User: The target is an archaeal methyltransferase domain-containing protein, possibly just one domain of it: MFPSDPLQAPLWAVLASLTHARRIMEVGCGHGYTAAVMASAAGPDCCVDTIQEDPDHASLAEQSFEQRGLSARIRVLRGRGQNVLPRLKSRYDIVFPDGDWREYPGYIPYLRRLTRPGSIVVTANLNPLFGGWGGRLPGKQAIQTYLTRLARDPHFRTYVVPGEWH

The starting binder is a 122-residue nanobody: QVQLQESGGGLVQAGGSLRLSCAVSGSISSILRMDWYRQAPGKQRELVASLAINGITRYADSVKGRFTITRDNAKNTVYLQMNSLKPEDTAVYYCHALRLGFGRGFSLDHYWGQGTQVTVSS

This is the structural model for those sequences.
Amino acid sequence: MFPSDPLQAPLWAVLASLTHARRIMEVGCGHGYTAAVMASAAGPDCCVDTIQEDPDHASLAEQSFEQRGLSARIRVLRGRGQNVLPRLKSRYDIVFPDGDWREYPGYIPYLRRLTRPGSIVVTANLNPLFGGWGGRLPGKQAIQTYLTRLARDPHFRTYVVPGEWH
Amino acid sequence: QVQLQESGGGLVQAGGSLRLSCAVSGSISSILRMDWYRQAPGKQRELVASLAINGITRYADSVKGRFTITRDNAKNTVYLQMNSLKPEDTAVYYCHALRLGFGRGFSLDHYWGQGTQVTVSS
């Protein structure tokens, strides 16, 4: 009999590990935690590109990666997502938008170009859709536009999973 | 549900070749990875070869260079080409699928075939 297990770790880490991901694109580096976890979960053959618009946060993230021995496998791409994504030429196994949700609809053309069959897009920071955030109408519309366009796009099979904290 | 049907096992002389097949049916669109495992008598089941949805493969060190996992999407079939077979490769070989489930949250669903016997004589 085949067991069915609930996910016990973040989805993005599980996907990086189980799919043997070698190239990951993150939009929204933060302090570098997610990129470091994904690189570690996928193993030594995985390289992560992560976009950070804030030069101070980018420097702190790079310092953190150096301290963890990950500098060779994680590259910080400085700038806003909308400015960096058009210049990328690589295709990625995982693309992880985890930044300013208002920009998500504008990412869609680049998601098509940056992926190939079997690539996985995991989009985070959707709280305004689920009411966990004091949302503005334009912010909610941006998320709805993004999800609607992806769901209708024949290049993607899209799933939306409600959060657990409510 | 995912159903897996293995075929292609049998008896072969050392140095010979076999190709195992695993026909895949059911809810196949969210399968993240297809694997071949084997279990020799008295041993634990071990991963032999893995093929992820993104096309990336992994192999156990004991079979690298001799075994190749491939997929035919038109036939929904996964293959294990086994070359330069050794008596140590004798085992029941199992097809395995790992599927991401989307119920009320995410889950990892495991599916196994019934197994096919491979016997390598010296």

What is the site like?

Expert: It includes a helical stretch carrying target L11, V14, L15, L18 and T19, the following loop with H20 and R22, and nearby residues such as D93, Y159 and V161. Numbering is sequential along each chain, with no antibody scheme. All structures and binding effects here are computed, not measured.

User: Call the best design so far the template. Would replacing it with the R33G, F106E mutant improve our hit?

Expert: No, a large setback is predicted. In the template, CDR1's R33 hydrogen-bonds to the target L18 backbone and rests against H20, while CDR3's F106 lies against target L7, L11 and V161. The mutant cannot be placed reliably. Removing one side chain and putting a charge among hydrophobic residues could both hurt.

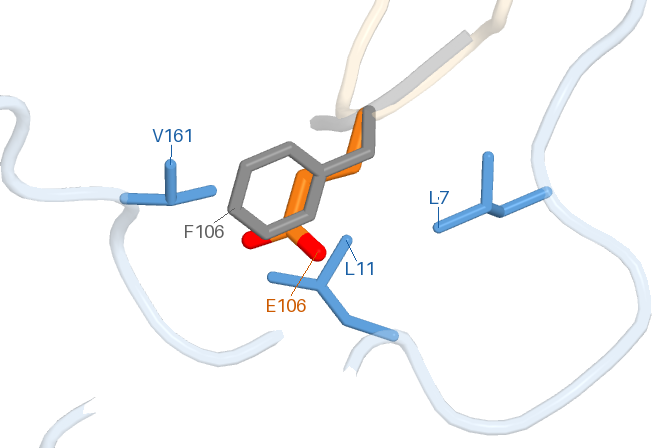
F106E overlaid on the earlier pose near target L7, L11 and V161, with the old side chain gray, the new one orange and target residues blue. The close-ups each come from a single predicted structure, whose polar contacts are dashed; the text counts only contacts that most of the models share.

User: After S29H and N54H, how well does this binder bind?

Expert: Far less well, the predictions say. Binder S29 in CDR1 normally touches target R157, and N54 in CDR2 hydrogen-bonds to the target T19 backbone. The histidine rings may fit poorly, but with no dependable pose, neither can be singled out.

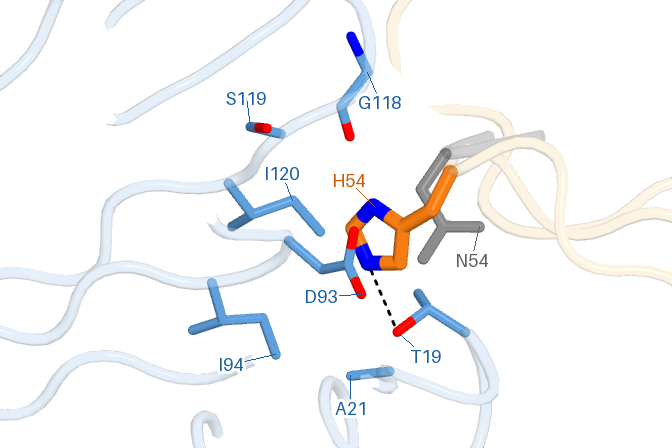
N54H with target residues including T19, D93 and G118.

User: S50D with L108Y: good idea or bad idea for binding?

Expert: Bad idea; predicted binding drops sharply. CDR2's position 50 keeps its hydrogen bond to target H20. In CDR3, Y108 still meets target V14 and L18 but loses leucine's contact with L7 and its backbone bond to D5. The salt bridge from binder R58 to target D45 also goes. Either the added charge or the added bulk may be responsible.

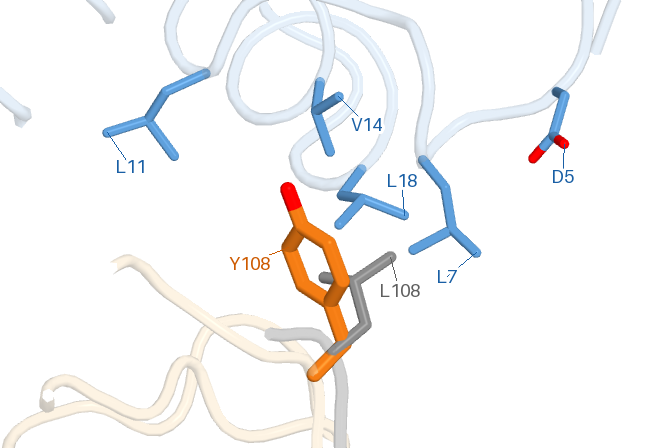
L108Y with target D5, L7, V14 and L18.

User: Predict the consequence of F106G for target engagement.

Expert: Weaker engagement is expected. Phenylalanine covers target L7, L11 and V161, whereas glycine only grazes target W165. This lone swap suggests that hydrophobic contact here matters, though glycine may also loosen the loop.

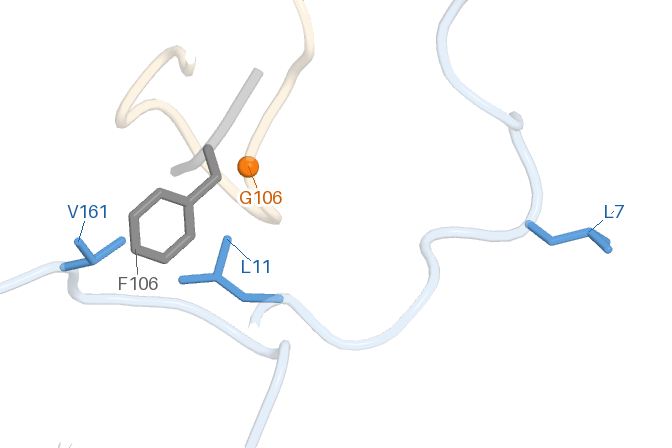
F106G with target L7, L11 and V161.

User: Can you tell me whether N54D with I56M damages the interface?

Expert: Yes, modelled binding suffers badly. In the template's CDR2, N54 bonds to the target T19 backbone and I56 leans on target H20 and R22. Aspartate lacks asparagine's side-chain hydrogen-bond donor, and methionine is floppier than isoleucine, but there is no trustworthy mutant pose to check either explanation.

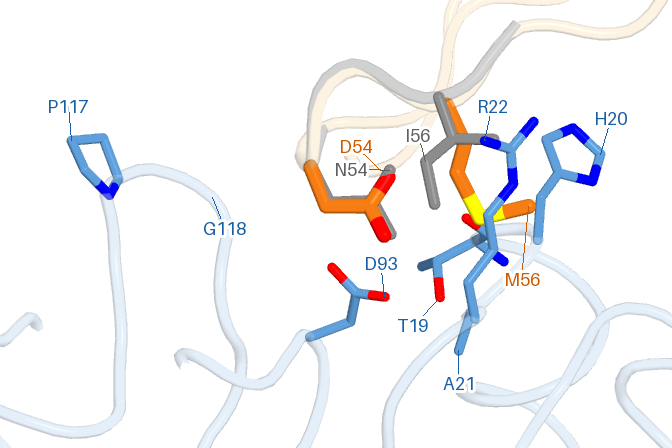
N54D and I56M overlaid on the earlier pose near target T19, H20 and R22.

User: With L108A, does the binder become less sticky toward the target?

Expert: Yes, it is predicted to be less sticky. Leucine reaches target L7, V14 and L18 and makes a backbone bond with D5; alanine merely brushes L18. Binder F106 also shifts from target V161 to V14, and binder R58 loses its salt bridge. Alanine seems too short for this hydrophobic surface.

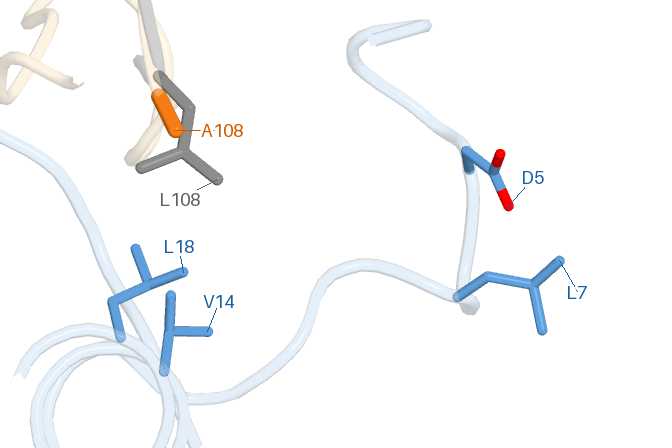
L108A with target D5, L7, V14 and L18.

User: Would the L32N, R58D mutant improve on the template?

Expert: No, it is a large computed setback. Binder L32 in CDR1 ordinarily contacts target L15, and R58 in CDR2 pairs with target D45. No reliable pose emerges, but making a hydrophobic contact polar and reversing a salt bridge's charge are both plausible costs.

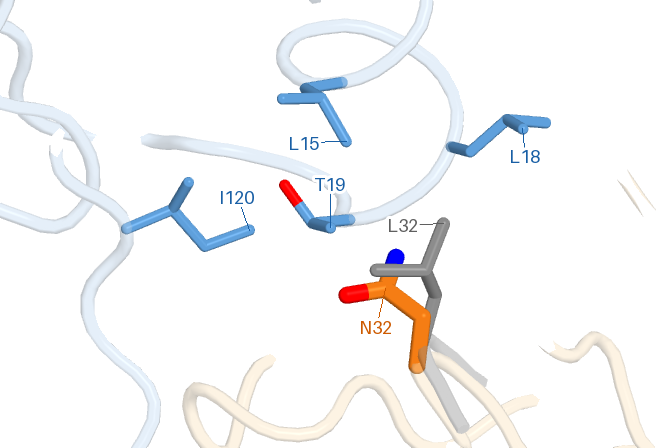
L32N overlaid on the earlier pose near target L15, L18, T19 and I120.

User: How well does it bind after H110W and Y111V?

Expert: Much less well, by prediction. Binder H110 only skims target F2 and D5, while Y111 and both replacements make no lasting contact. Binder R58 loses its bridge to target D45, but local contacts do not explain the drop. These residues may support CDR3's shape.

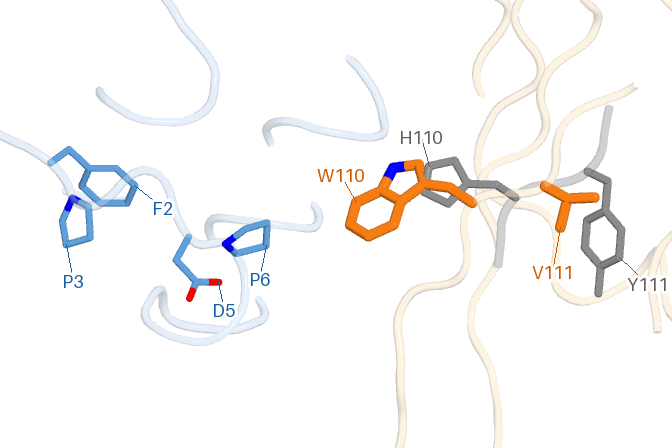
H110W and Y111V with target F2, P3, D5 and P6.

User: R58D alone: good idea or bad idea?

Expert: Bad idea; computed binding falls steeply. Arginine lies against target H20 and bridges to D45, despite the like charge of target R22 nearby. Aspartate keeps only a faint touch on H20 and may be repelled by D45. This swap could suffice to explain the earlier drop with L32N.

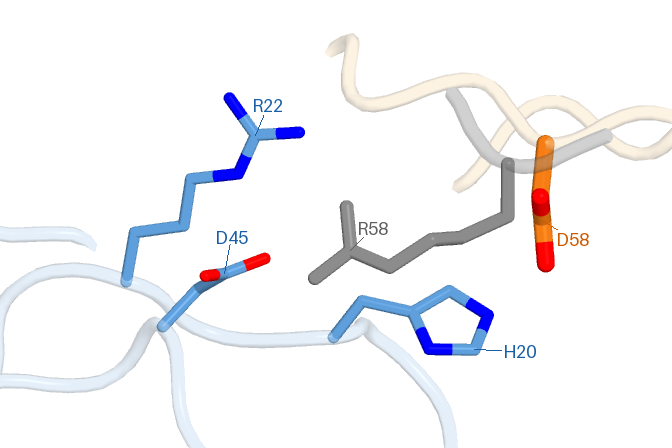
R58D with target H20, R22 and D45.

User: What does L98I do to target engagement?

Expert: Stronger engagement is predicted, and this mutant becomes the template. Both side chains at this CDR3 position contact target L18, while binder F106 trades target V161 for V14. Isoleucine branches closer to the backbone and may seat the loop better, though the contacts alone do not establish why.

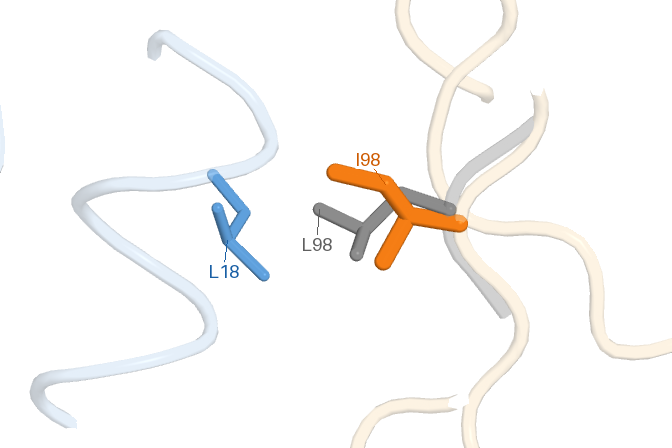
L98I with target L18.

User: Does adding S107F damage the interface?

Expert: No, predicted binding holds, and the template stays. Neither residue at this CDR3 position keeps in contact with the target, so the ring apparently has nothing to cover. A new hydrogen bond from binder S29 to target R157 brings no clear benefit.

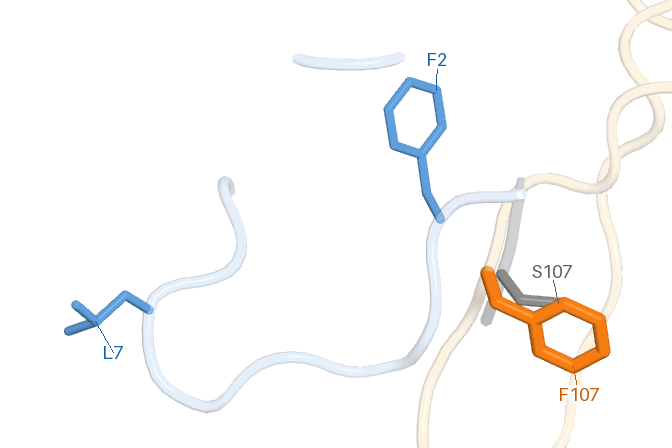
S107F with target F2 and L7.

User: With I98T and F106L, is the binder less sticky?

Expert: No, it is modelled as about equally sticky, so neither swap is kept. Binder T98 still meets target L18. Binder L106 keeps target L11, exchanges V14 for L7 and V161, and adds a backbone bond with L7. Elsewhere, binder R33 and L108 gain hydrogen bonds while S50 loses one. Leucine seems a workable substitute at 106, although the swaps could offset each other.

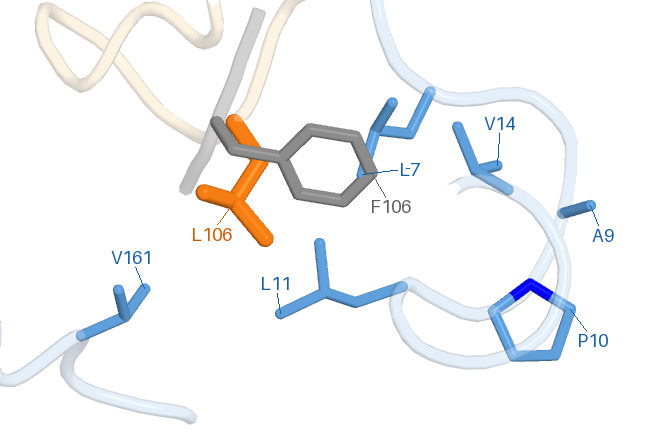
F106L with target L7, L11, V14 and V161.

User: Would trading the template for the S50N, L100H mutant improve our hit?

Expert: No, a setback is expected. Binder N50 preserves the hydrogen bond to target H20. In CDR3, H100 contacts target Y159 where leucine contacts L11, and binder L108 loses target V14. Thinner hydrophobic coverage of the helix may be the cost, but S50N could contribute.

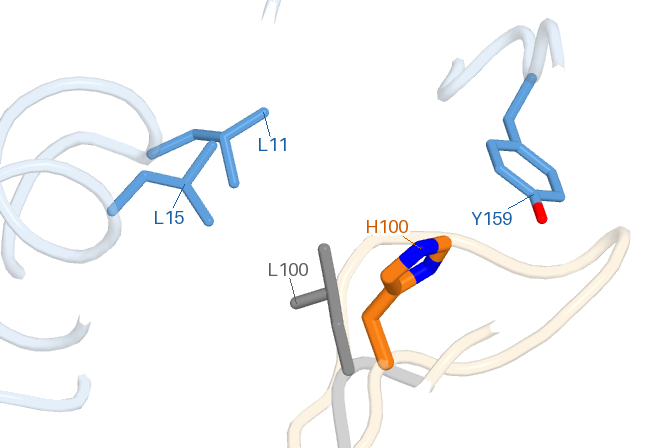
L100H with target L11, L15 and Y159.

User: After I56N and R58K, how well does it bind?

Expert: Better, according to the predictions, so both swaps join L98I in the template. Binder N56 stays against target H20 and R22, gives up A21, and adds hydrogen bonds to the H20 backbone and D93. Binder K58 keeps target H20 but leaves both the D45 salt bridge and the like charge of R22. The binder's T57 backbone now bonds to target R22, while its L100 loses target L11. The new polar network plausibly outweighs the losses, though neither swap is isolated.

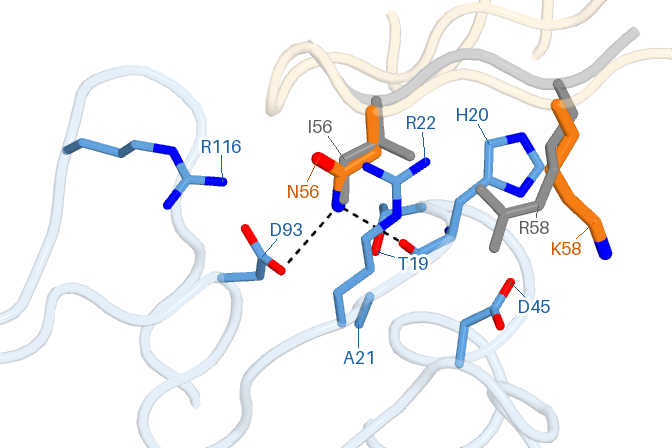
I56N and R58K with target H20, R22, D45 and D93.

User: S50D plus N56D: good or bad for binding?

Expert: Bad; predicted affinity drops a long way. Binder D50 retains target H20. Binder D56 gains a salt bridge with target R22 but loses the hydrogen bonds to H20 and D93, and binder T57 loses its bond too. Aspartate may sit poorly beside the acidic D93. S50D is also suspect, since both mutants carrying it fare badly.

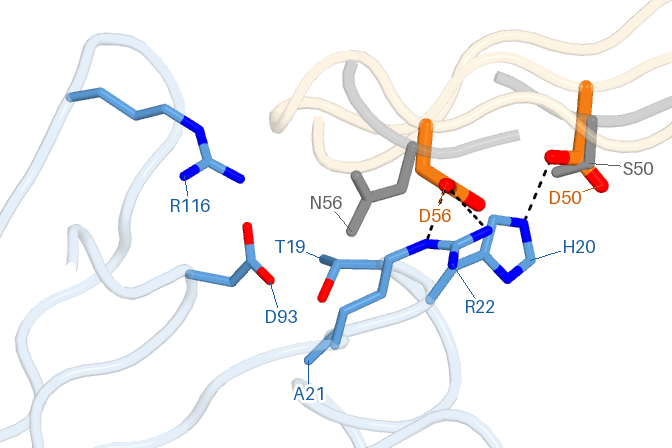
N56D and S50D with target H20, R22 and D93.

User: Predict the effect of A52F and F106Y on engagement.

Expert: Much weaker engagement is predicted. CDR2's A52 touches only target T19, whereas F52 spreads across L18, T19 and H20. Binder Y106 keeps target L11, adds P10 and V14, and bonds to the A9 backbone. However, the pose shifts, and binder R33 and S50 both lose target H20. Extra bulk may displace the binder, so new contacts need not mean a better fit.

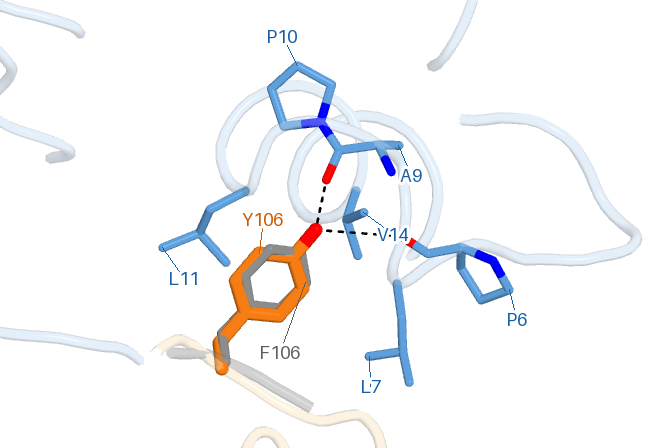
F106Y near target A9, P10, L11 and V14, with the old binder overlaid on the new pose.

User: Can you tell whether R33I with K58A harms the interface?

Expert: Yes, binding is expected to suffer greatly. Both positions still touch target H20, although binder N56 no longer rests against it. That modest change hardly explains the drop; losing two long, positive side chains may matter.

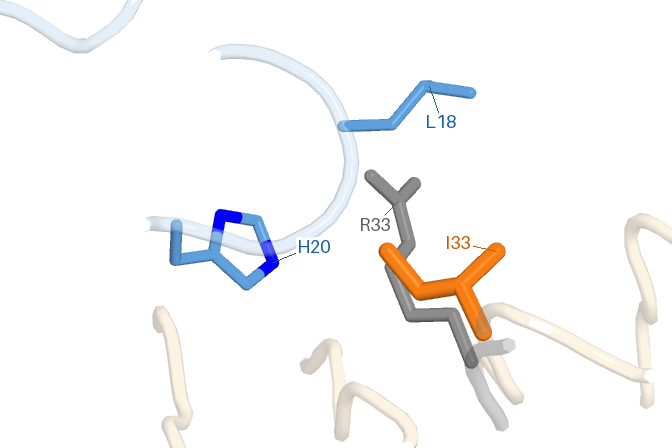
R33I with target L18 and H20.

User: Is the N56S, I98V mutant less sticky toward the target?

Expert: Yes, far less sticky in the predictions. Binder S56 still touches target H20 but loses R22 and the hydrogen bonds to H20 and D93, and binder T57 loses its bond to R22. Binder V98 keeps target L18. Serine is probably too short to sustain the network, though the smaller valine may also cost something.

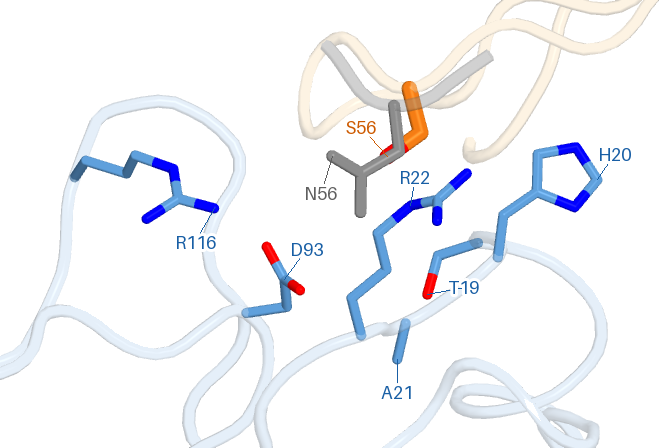
N56S with target H20, R22 and D93.

User: Which design is best overall?

Expert: The template carrying I56N, R58K and L98I: QVQLQESGGGLVQAGGSLRLSCAVSGSISSILRMDWYRQAPGKQRELVASLAINGNTKYADSVKGRFTITRDNAKNTVYLQMNSLKPEDTAVYYCHAIRLGFGRGFSLDHYWGQGTQVTVSS

It is predicted to bind better than the start, with moderate confidence in its modelled interface.

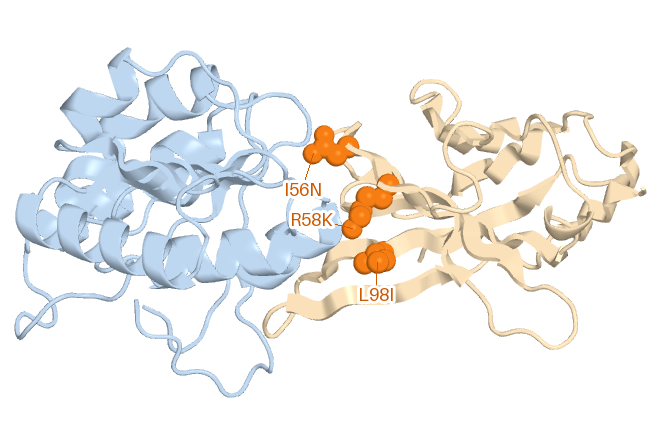
The whole final complex, with the target pale blue, the binder pale orange and the side chains changed by I56N, R58K and L98I as orange spheres.

User: What does this target want from a binder?

Expert: The predictions favor hydrophobic side chains along the target helix: binder L32 on L15, I98 and L108 on L18, and F106, or perhaps leucine, on L11. Binder F102 covers target Y159 and V161, though no swap tests it.

Around the target's H20 loop, they favor a polar CDR2. Binder N56 links the target H20 backbone to D93, supported by hydrogen bonds from binder S50, N54 and T57. Long, positive side chains at binder positions 33 and 58 lie against target H20, and a small A52 in the binder meets target T19.

They disfavor aspartate at binder position 58 and stripping the side chains at 106 or 108. Paired swaps also caution, less conclusively, against acids at binder positions 50, 54, 56 and 106, serine at 56, large rings at 52 or 108, and changes at 110 and 111, which may matter despite having little contact with the target.